# Mutations in a minibinder designed against IscA

The target was IscA from Bacillota, an iron-binding protein involved in iron-sulfur cluster assembly. Its site combined several strands and neighbouring loops, with exposed hydrophobic side chains bordered by charged ones.

Target sequence, possibly one domain of the protein: MIVITEKAINFLNKKGRREVIIEYPEYRASCECAFVQVPEIFAKKPKTEENYCKTVVDGVEVFLSKQVALPAENDVTIDLDSFLGIKSLTVSGFKSED

The binder had 82 residues, forming an acidic N-terminal loop and two helices.

Starting sequence: NEEEEMEEAQGDAKDAEAFLKMARKRAAQEIRRLMRQLMQAKRRGASHRELVRLQQKLRRFMRILRFLRRKLAKVRARRLNN

This is the structural model for those sequences.
């Protein structure tokens, strides 16, 4: 199940944004330190919807990449983090066990 | 569109540049620290969960640094037009 914290909902509302994408990021040449593949969240609308499964959680359209599997045993949480007042969405709870 | 994913810290143009320079330095320091931690964790055979946690943190700061660099370039361009 996907859950969104109040902080994340408030952030999206302030931005006037109702869409998020959860997918494996593209590792560009500038990121040579990627040792593991984990999904990330982006506050944007997909260019095309064909590679995503759309669901609505608390009024937010969540576009989950078809390559990303939701865990059966726990929730996936969309939350908000802050660094020196710079806020960005985070996602956690995906299966990362060996 | 990645720039729109983050909330900007706002202030006077002069104060904004000083803040952005400080924030850029702090983000770069965190990246170096996390890279060292990640390399050490890999070398000692840390769990996949620990490696995931460290890598997620590192990638978040890399996005923050990119945002700060873009923002700082915009502020400096405006100053040069004065």
């Amino acid at each position: 199940m996907i859950v969104i914290t109040e902080k994340a909902i408030n952030f999206l509302n302030k931005k006037g944004r109702r869409e998020v994408i959860i997918e494996y990021p593209e590792y560009r040449a500038s990121c040579e330190c990627a040792f593991v593949q984990v999904p990330e969240i982006f506050a944007k609308k997909p260019k095309t919807e064909e590679n995503y499964c759309k669901t609505v959680v608390d009024g937010v359209e969540v576009f989950l990449s078809k390559q990303v599997a939701l865990p059966a045993e726990n929730d996936v949480t969309i939350d908000l983090d802050s660094f020196l007042g710079i806020k960005s969405l985070t996602v956690s709870g995906f299966k990362s066990e060996d | 569109n990645e720039e729109e994913e983050m909330e900007e810290a706002q202030g006077d143009a002069k104060d904004a540049e000083a803040f952005l320079k400080m924030a850029r330095k702090r983000a770069a320091q965190e990246i170096r620290r996390l890279m060292r931690q990640l390399m050490q964790a890999k070398r000692r055979g840390a769990s996949h969960r620990e490696l995931v946690r460290l890598q997620q943190k590192l990638r978040r700061f890399m996005r923050i640094l990119r945002f700060l660099r873009r923002k700082l370039a915009k502020v400096r361009a405006r100053r040069l037009n004065n």

All structures and outcomes were computed, and none was measured in a laboratory. Each trial altered the parent sequence, meaning the best design up to that point. Mutations always refer to binder residues.

1. A23→G removed a methyl group in helix 1 that lightly brushed target F83 and L84. Predicted affinity fell. Glycine stayed marginally in reach of target L84, but binder F19 and M22 lost their contacts with it, and binder M6 lost a backbone hydrogen bond to target K15. The flexibility of glycine may have loosened the helix beside this hydrophobic patch.

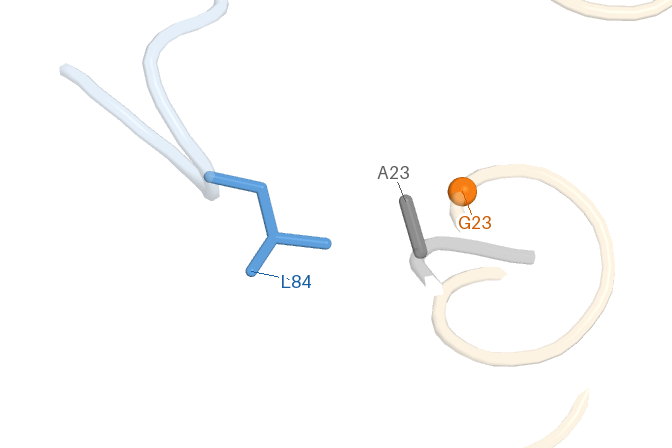
A23→G beside target L84, with the old side chain in gray, the new one in orange and the target in blue. The close-ups each come from a single predicted structure, whose polar contacts are dashed; the text counts only contacts that most of the models share.

2. M62→V shortened a helix 2 side chain that rested against target C31. The mutation was predicted to be harmless, and the parent sequence was retained. Valine made no lasting contact, suggesting that the original one contributed little.

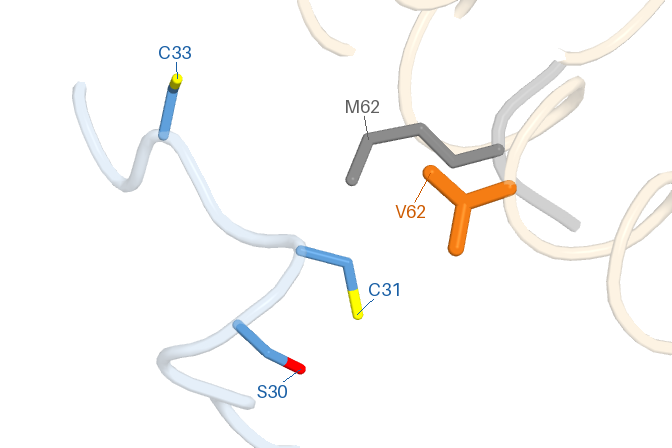
M62→V with target S30, C31 and C33.

3. L51→F enlarged a helix 2 residue that grazed target V36. Predicted affinity was essentially unchanged. The ring met target F35 and binder F19 reached target I86, while binder L58 left target C33. These changes may have offset one another.

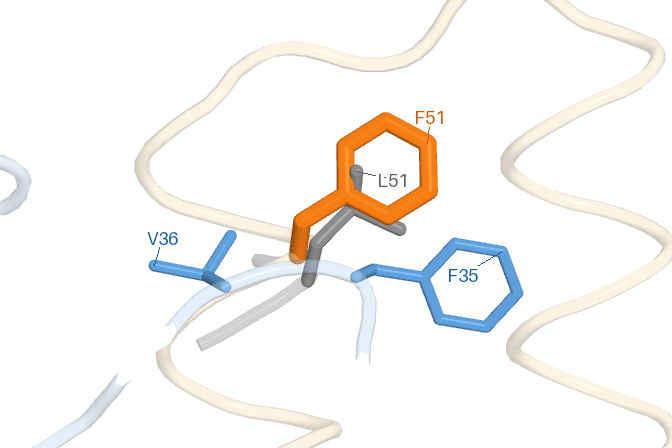
L51→F with target F35 and V36.

4. A23→E placed an acidic side chain where alanine bordered target F83 and L84. The result was a large predicted loss. The binder could not be placed reliably, so no new contacts could be assigned. A larger, charged group was probably hard to accommodate next to these hydrophobic residues.

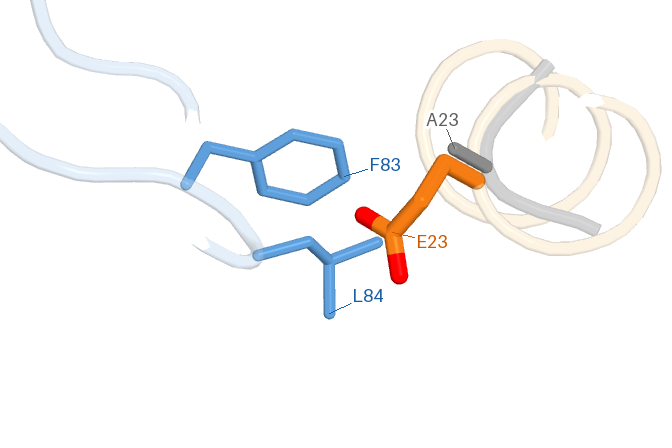
A23→E with target F83 and L84, the variant superimposed on the earlier design's pose.

5. A23→W put a bulky aromatic group in place of the same alanine, next to target F83 and L84. This variant was predicted to bind far more weakly, and its position on the target was also uncertain. Together, the three substitutions suggested a need for a small residue that supports the helix.

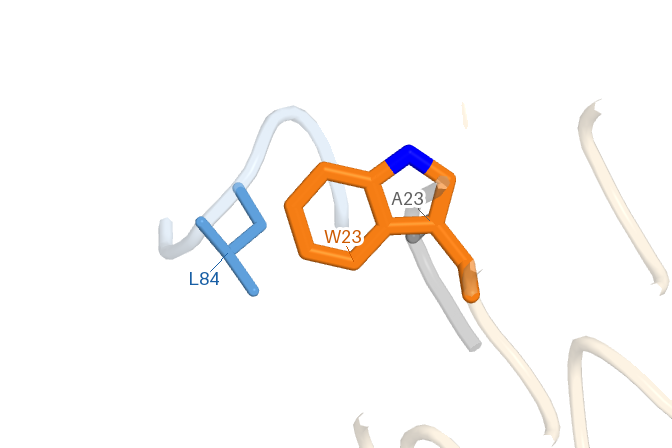
A23→W beside target L84.

6. E4→F replaced a loop glutamate that formed a salt bridge with target R17. Predicted affinity rose, and the variant became the parent sequence. F4 lay against target I86 and S88 and made a backbone hydrogen bond to target K15, taking over the latter two contacts from binder M6. Binder E5 likewise replaced E7 in backbone pairing with target K87 and reached target F11 and K14. The loop appeared to have shifted by two residues, perhaps because the ring provided a better hydrophobic anchor.

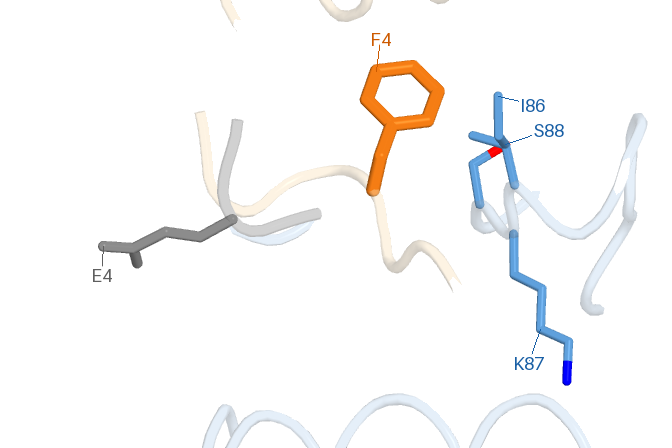
E4→F with target I86, K87 and S88, the old binder superimposed on the new pose.

7. E5→A + E7→M + R60→E changed three charged residues. E5 had touched target F11, formed a salt bridge with K14 and paired with the K87 backbone. Binder E7 had skimmed target G85 and K87, and R60 in helix 2 had formed a salt bridge with target D81. The combination was predicted to be harmful. Neither A5 nor M7 held a contact, and binder F4 lost its hydrogen bond to target K15. E60 faced the like charge of target D81, which paired with binder K57 instead. Both repulsion and a loosened loop were plausible causes, but their effects could not be separated.

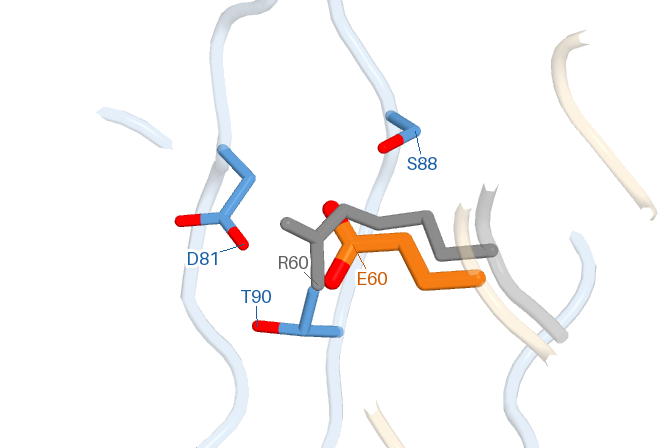
R60→E with target D81, S88 and T90.

8. H48→R altered a helix 2 residue in contact with target V36, S96 and E97. There was no appreciable predicted gain or loss. Arginine kept only the E97 contact, where proximity to a negative charge may have compensated for reduced packing.

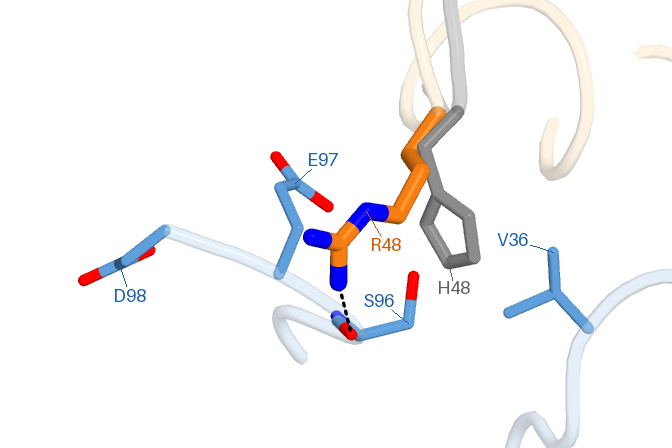
H48→R with target V36, S96, E97 and D98.

9. V52→F enlarged a helix 2 residue seated against target V36, V38 and S96. The variant was a better predicted binder and was carried forward. The ring kept those partners and added target P39, probably filling this largely nonpolar surface more completely. Elsewhere, binder E3 engaged target F42 and A43, binder E2 lost its hydrogen bond to target K15, and binder H48 left target V36 and E97.

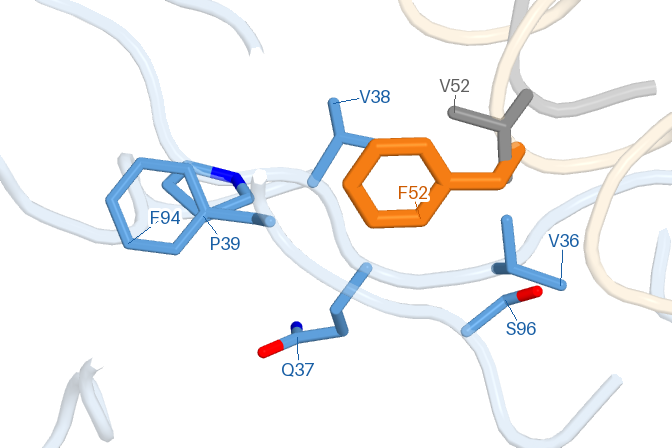
V52→F with target V36, V38, P39, F94 and S96.

10. K42→R exchanged a helix 1 lysine that hydrogen-bonded to the backbone of target E32. Predicted affinity held level. Arginine leaned on target F35 instead, apparently trading one contact for another of similar value.

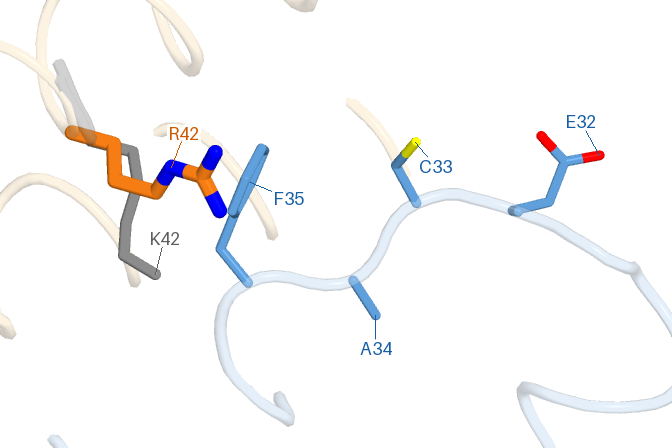
K42→R with target E32, C33, A34 and F35.

11. E3→D + M35→R + Q55→M altered the loop and both helices. E3 had touched target F42 and A43, binder M35 had no persistent partner, and Q55 had lain against target F35, V36 and V38. The set was predicted to be helpful and entered the parent sequence. D3 retained a hydrogen bond to the target A43 backbone, and R35 only grazed target C33. M55 contacted target Y27, C33, V36 and V38. Binder H48, Q56 and L58 also gained contacts in that patch, while binder A27 left target F83 and binder F52 left target V36. Methionine's flexible, nonpolar chain plausibly suited the site, but no variant isolated its contribution.

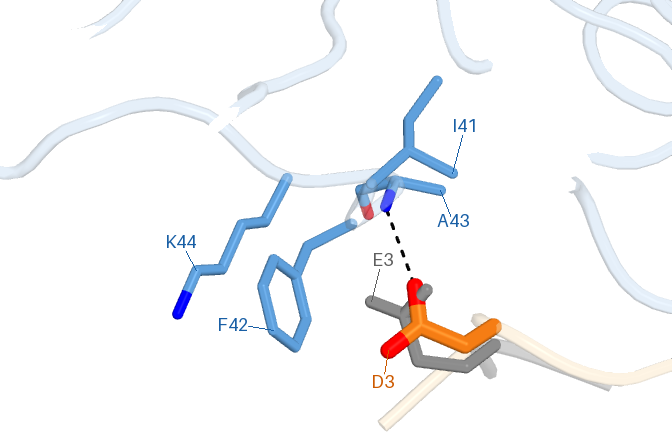
E3→D with target I41, F42, A43 and K44.

12. E2→D shortened a loop residue in marginal contact with target F11, K15 and A43. The effect on predicted affinity was negligible. D2 formed a salt bridge with target R17, but exposed ion pairs compete with water and this one may have added little.

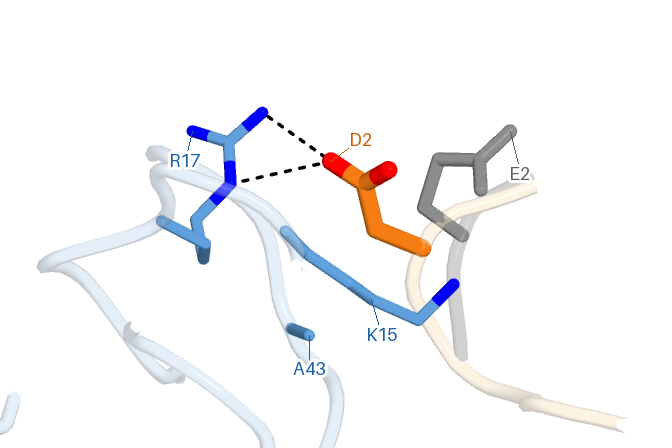
E2→D with target K15, R17 and A43.

13. E8→H replaced a loop residue with no regular partner on the target. It was predicted to be harmless, probably because histidine also stayed clear of the interface. Binder A27 regained contact with target F83 without evident benefit.

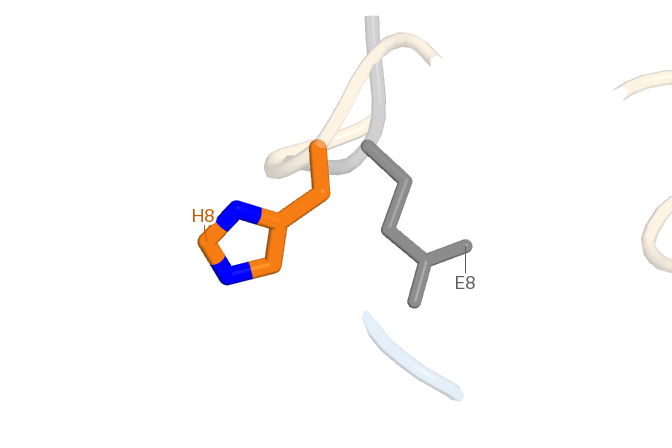
E8→H, with no target residue near enough to draw.

14. E5→T + R24→I + H48→R spanned the loop and both helices. E5 had engaged target F11, K14 and K87, binder R24 had lacked a stable contact, and H48 had touched target V36 and S96. The variant was a poorer predicted binder. T5 kept the target F11 contact and K87 backbone pairing and reached K15, but lost the K14 salt bridge. Binder I24 remained unengaged, and R48 met target V36 and D98. The missing salt bridge was a possible cause, although the other mutations could have contributed.

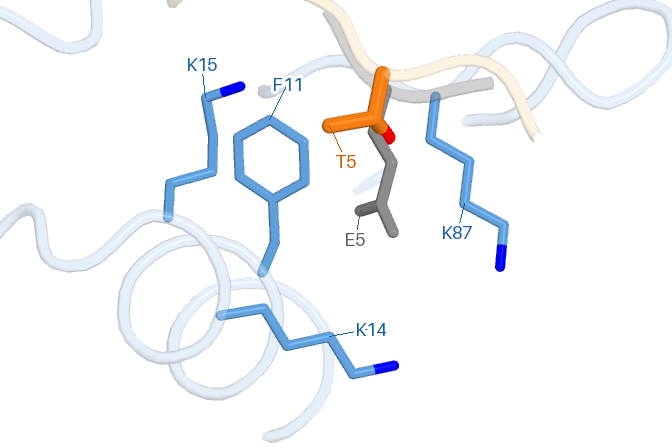
E5→T with target F11, K14, K15 and K87.

15. H48→R was tested alone in the current parent sequence, where histidine touched target V36 and S96. Predicted affinity stayed about the same. Arginine formed a salt bridge with target D98, perhaps balancing the lost packing. This pointed to E5→T, R24→I or a combined effect as the source of the predicted loss in trial 14.

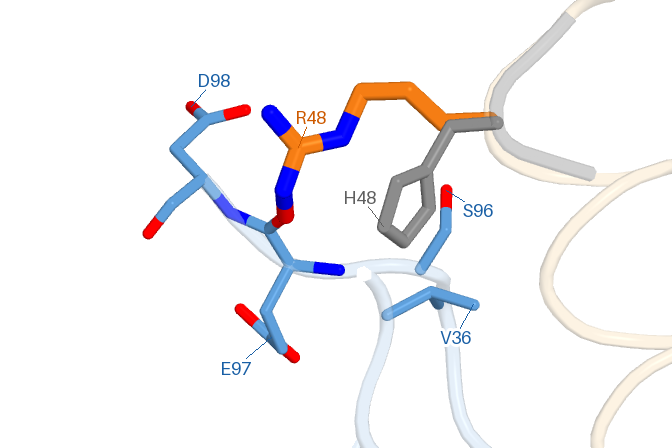
H48→R beside target V36, S96, E97 and D98.

16. V75→N made a helix 2 position outside the interface polar. The variant was predicted to bind about as tightly as the parent sequence. Asparagine also found no target partner, which likely explained the tolerance.

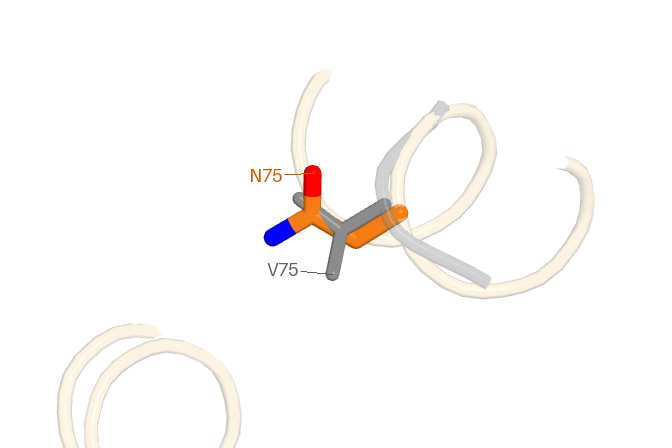
V75→N, with no target residue within drawing range.

17. E7→K reversed the charge of a loop residue that skimmed target G85 and K87. The change was predicted to be harmless. Lysine held no contact, consistent with this position mattering little once the loop had shifted.

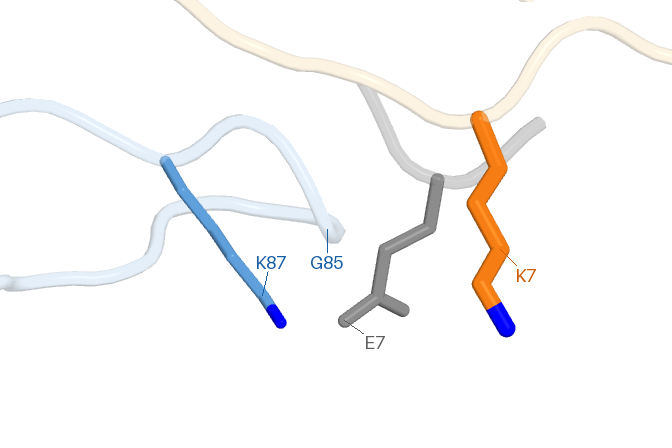
E7→K with target G85 and K87.

18. L38→M replaced a helix 1 leucine lying against target C33 and F35. Predicted affinity hardly moved, and the parent sequence stood. Methionine kept only the F35 contact. Binder R35 gained a salt bridge with target E32 and binder F52 returned to target V36, but binder M39, H48 and L51 lost contacts with the same target loop. The rearrangements may have cancelled out.

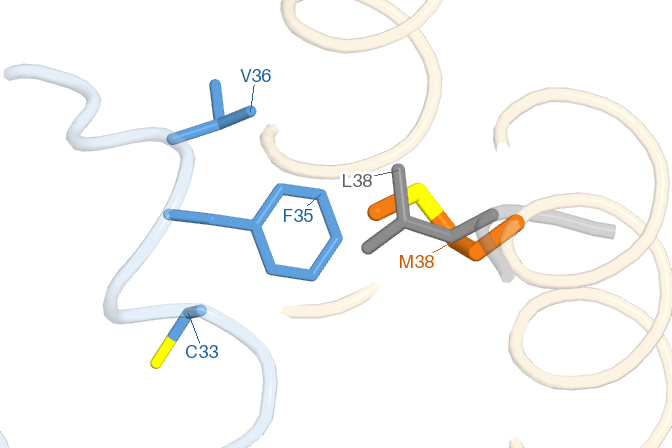
L38→M with target C33, F35 and V36.

The best design came from trial 11 and carried E3→D + E4→F + M35→R + V52→F + Q55→M. It was predicted to bind far more tightly than the starting design.

Final sequence: NEDFEMEEAQGDAKDAEAFLKMARKRAAQEIRRLRRQLMQAKRRGASHRELFRLMQKLRRFMRILRFLRRKLAKVRARRLNN

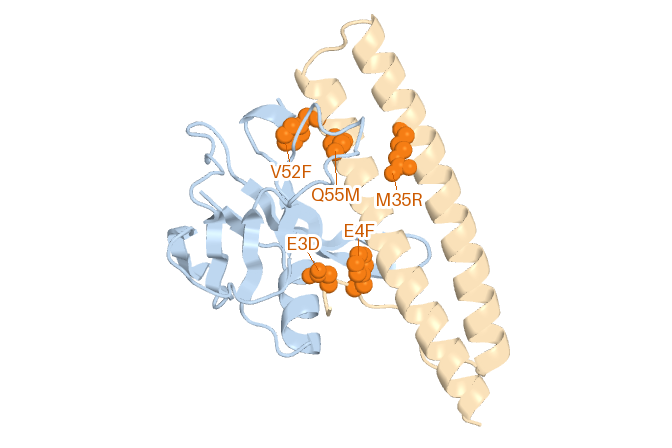
The final complex, with the target in pale blue, the binder in pale orange and side chains that differ from the start as orange spheres.

Overall, the predictions favored hydrophobic contact in three areas. In the binder's loop, an aromatic residue at position 4 covered target I86 and S88, beside backbone hydrogen bonds to target K15, A43 and K87. In helix 2, an aromatic residue at 52 covered target V38 and P39, and methionine at 55, tested only in combination, reached target Y27, C33 and V36. Nearby, binder L38, M39 and L51 met target F35. The third area, target F83, L84 and I86, was covered by binder F19, M22, F61, I64, F67 and L68, none of which was varied.

The predictions also favored keeping complementary charges, with binder E5 facing target K14 and binder R60 facing target D81, although that evidence came from combined mutations. Binder R59 and R63 paired with target E40 but went untested. The clearest thing to avoid was replacing the small alanine at binder position 23 with a bulky or acidic residue or, less severely, glycine. Single substitutions at binder positions 2, 7, 8, 38, 42, 48, 51, 62 and 75 were tolerated but brought no predicted gain, even when they added a salt bridge.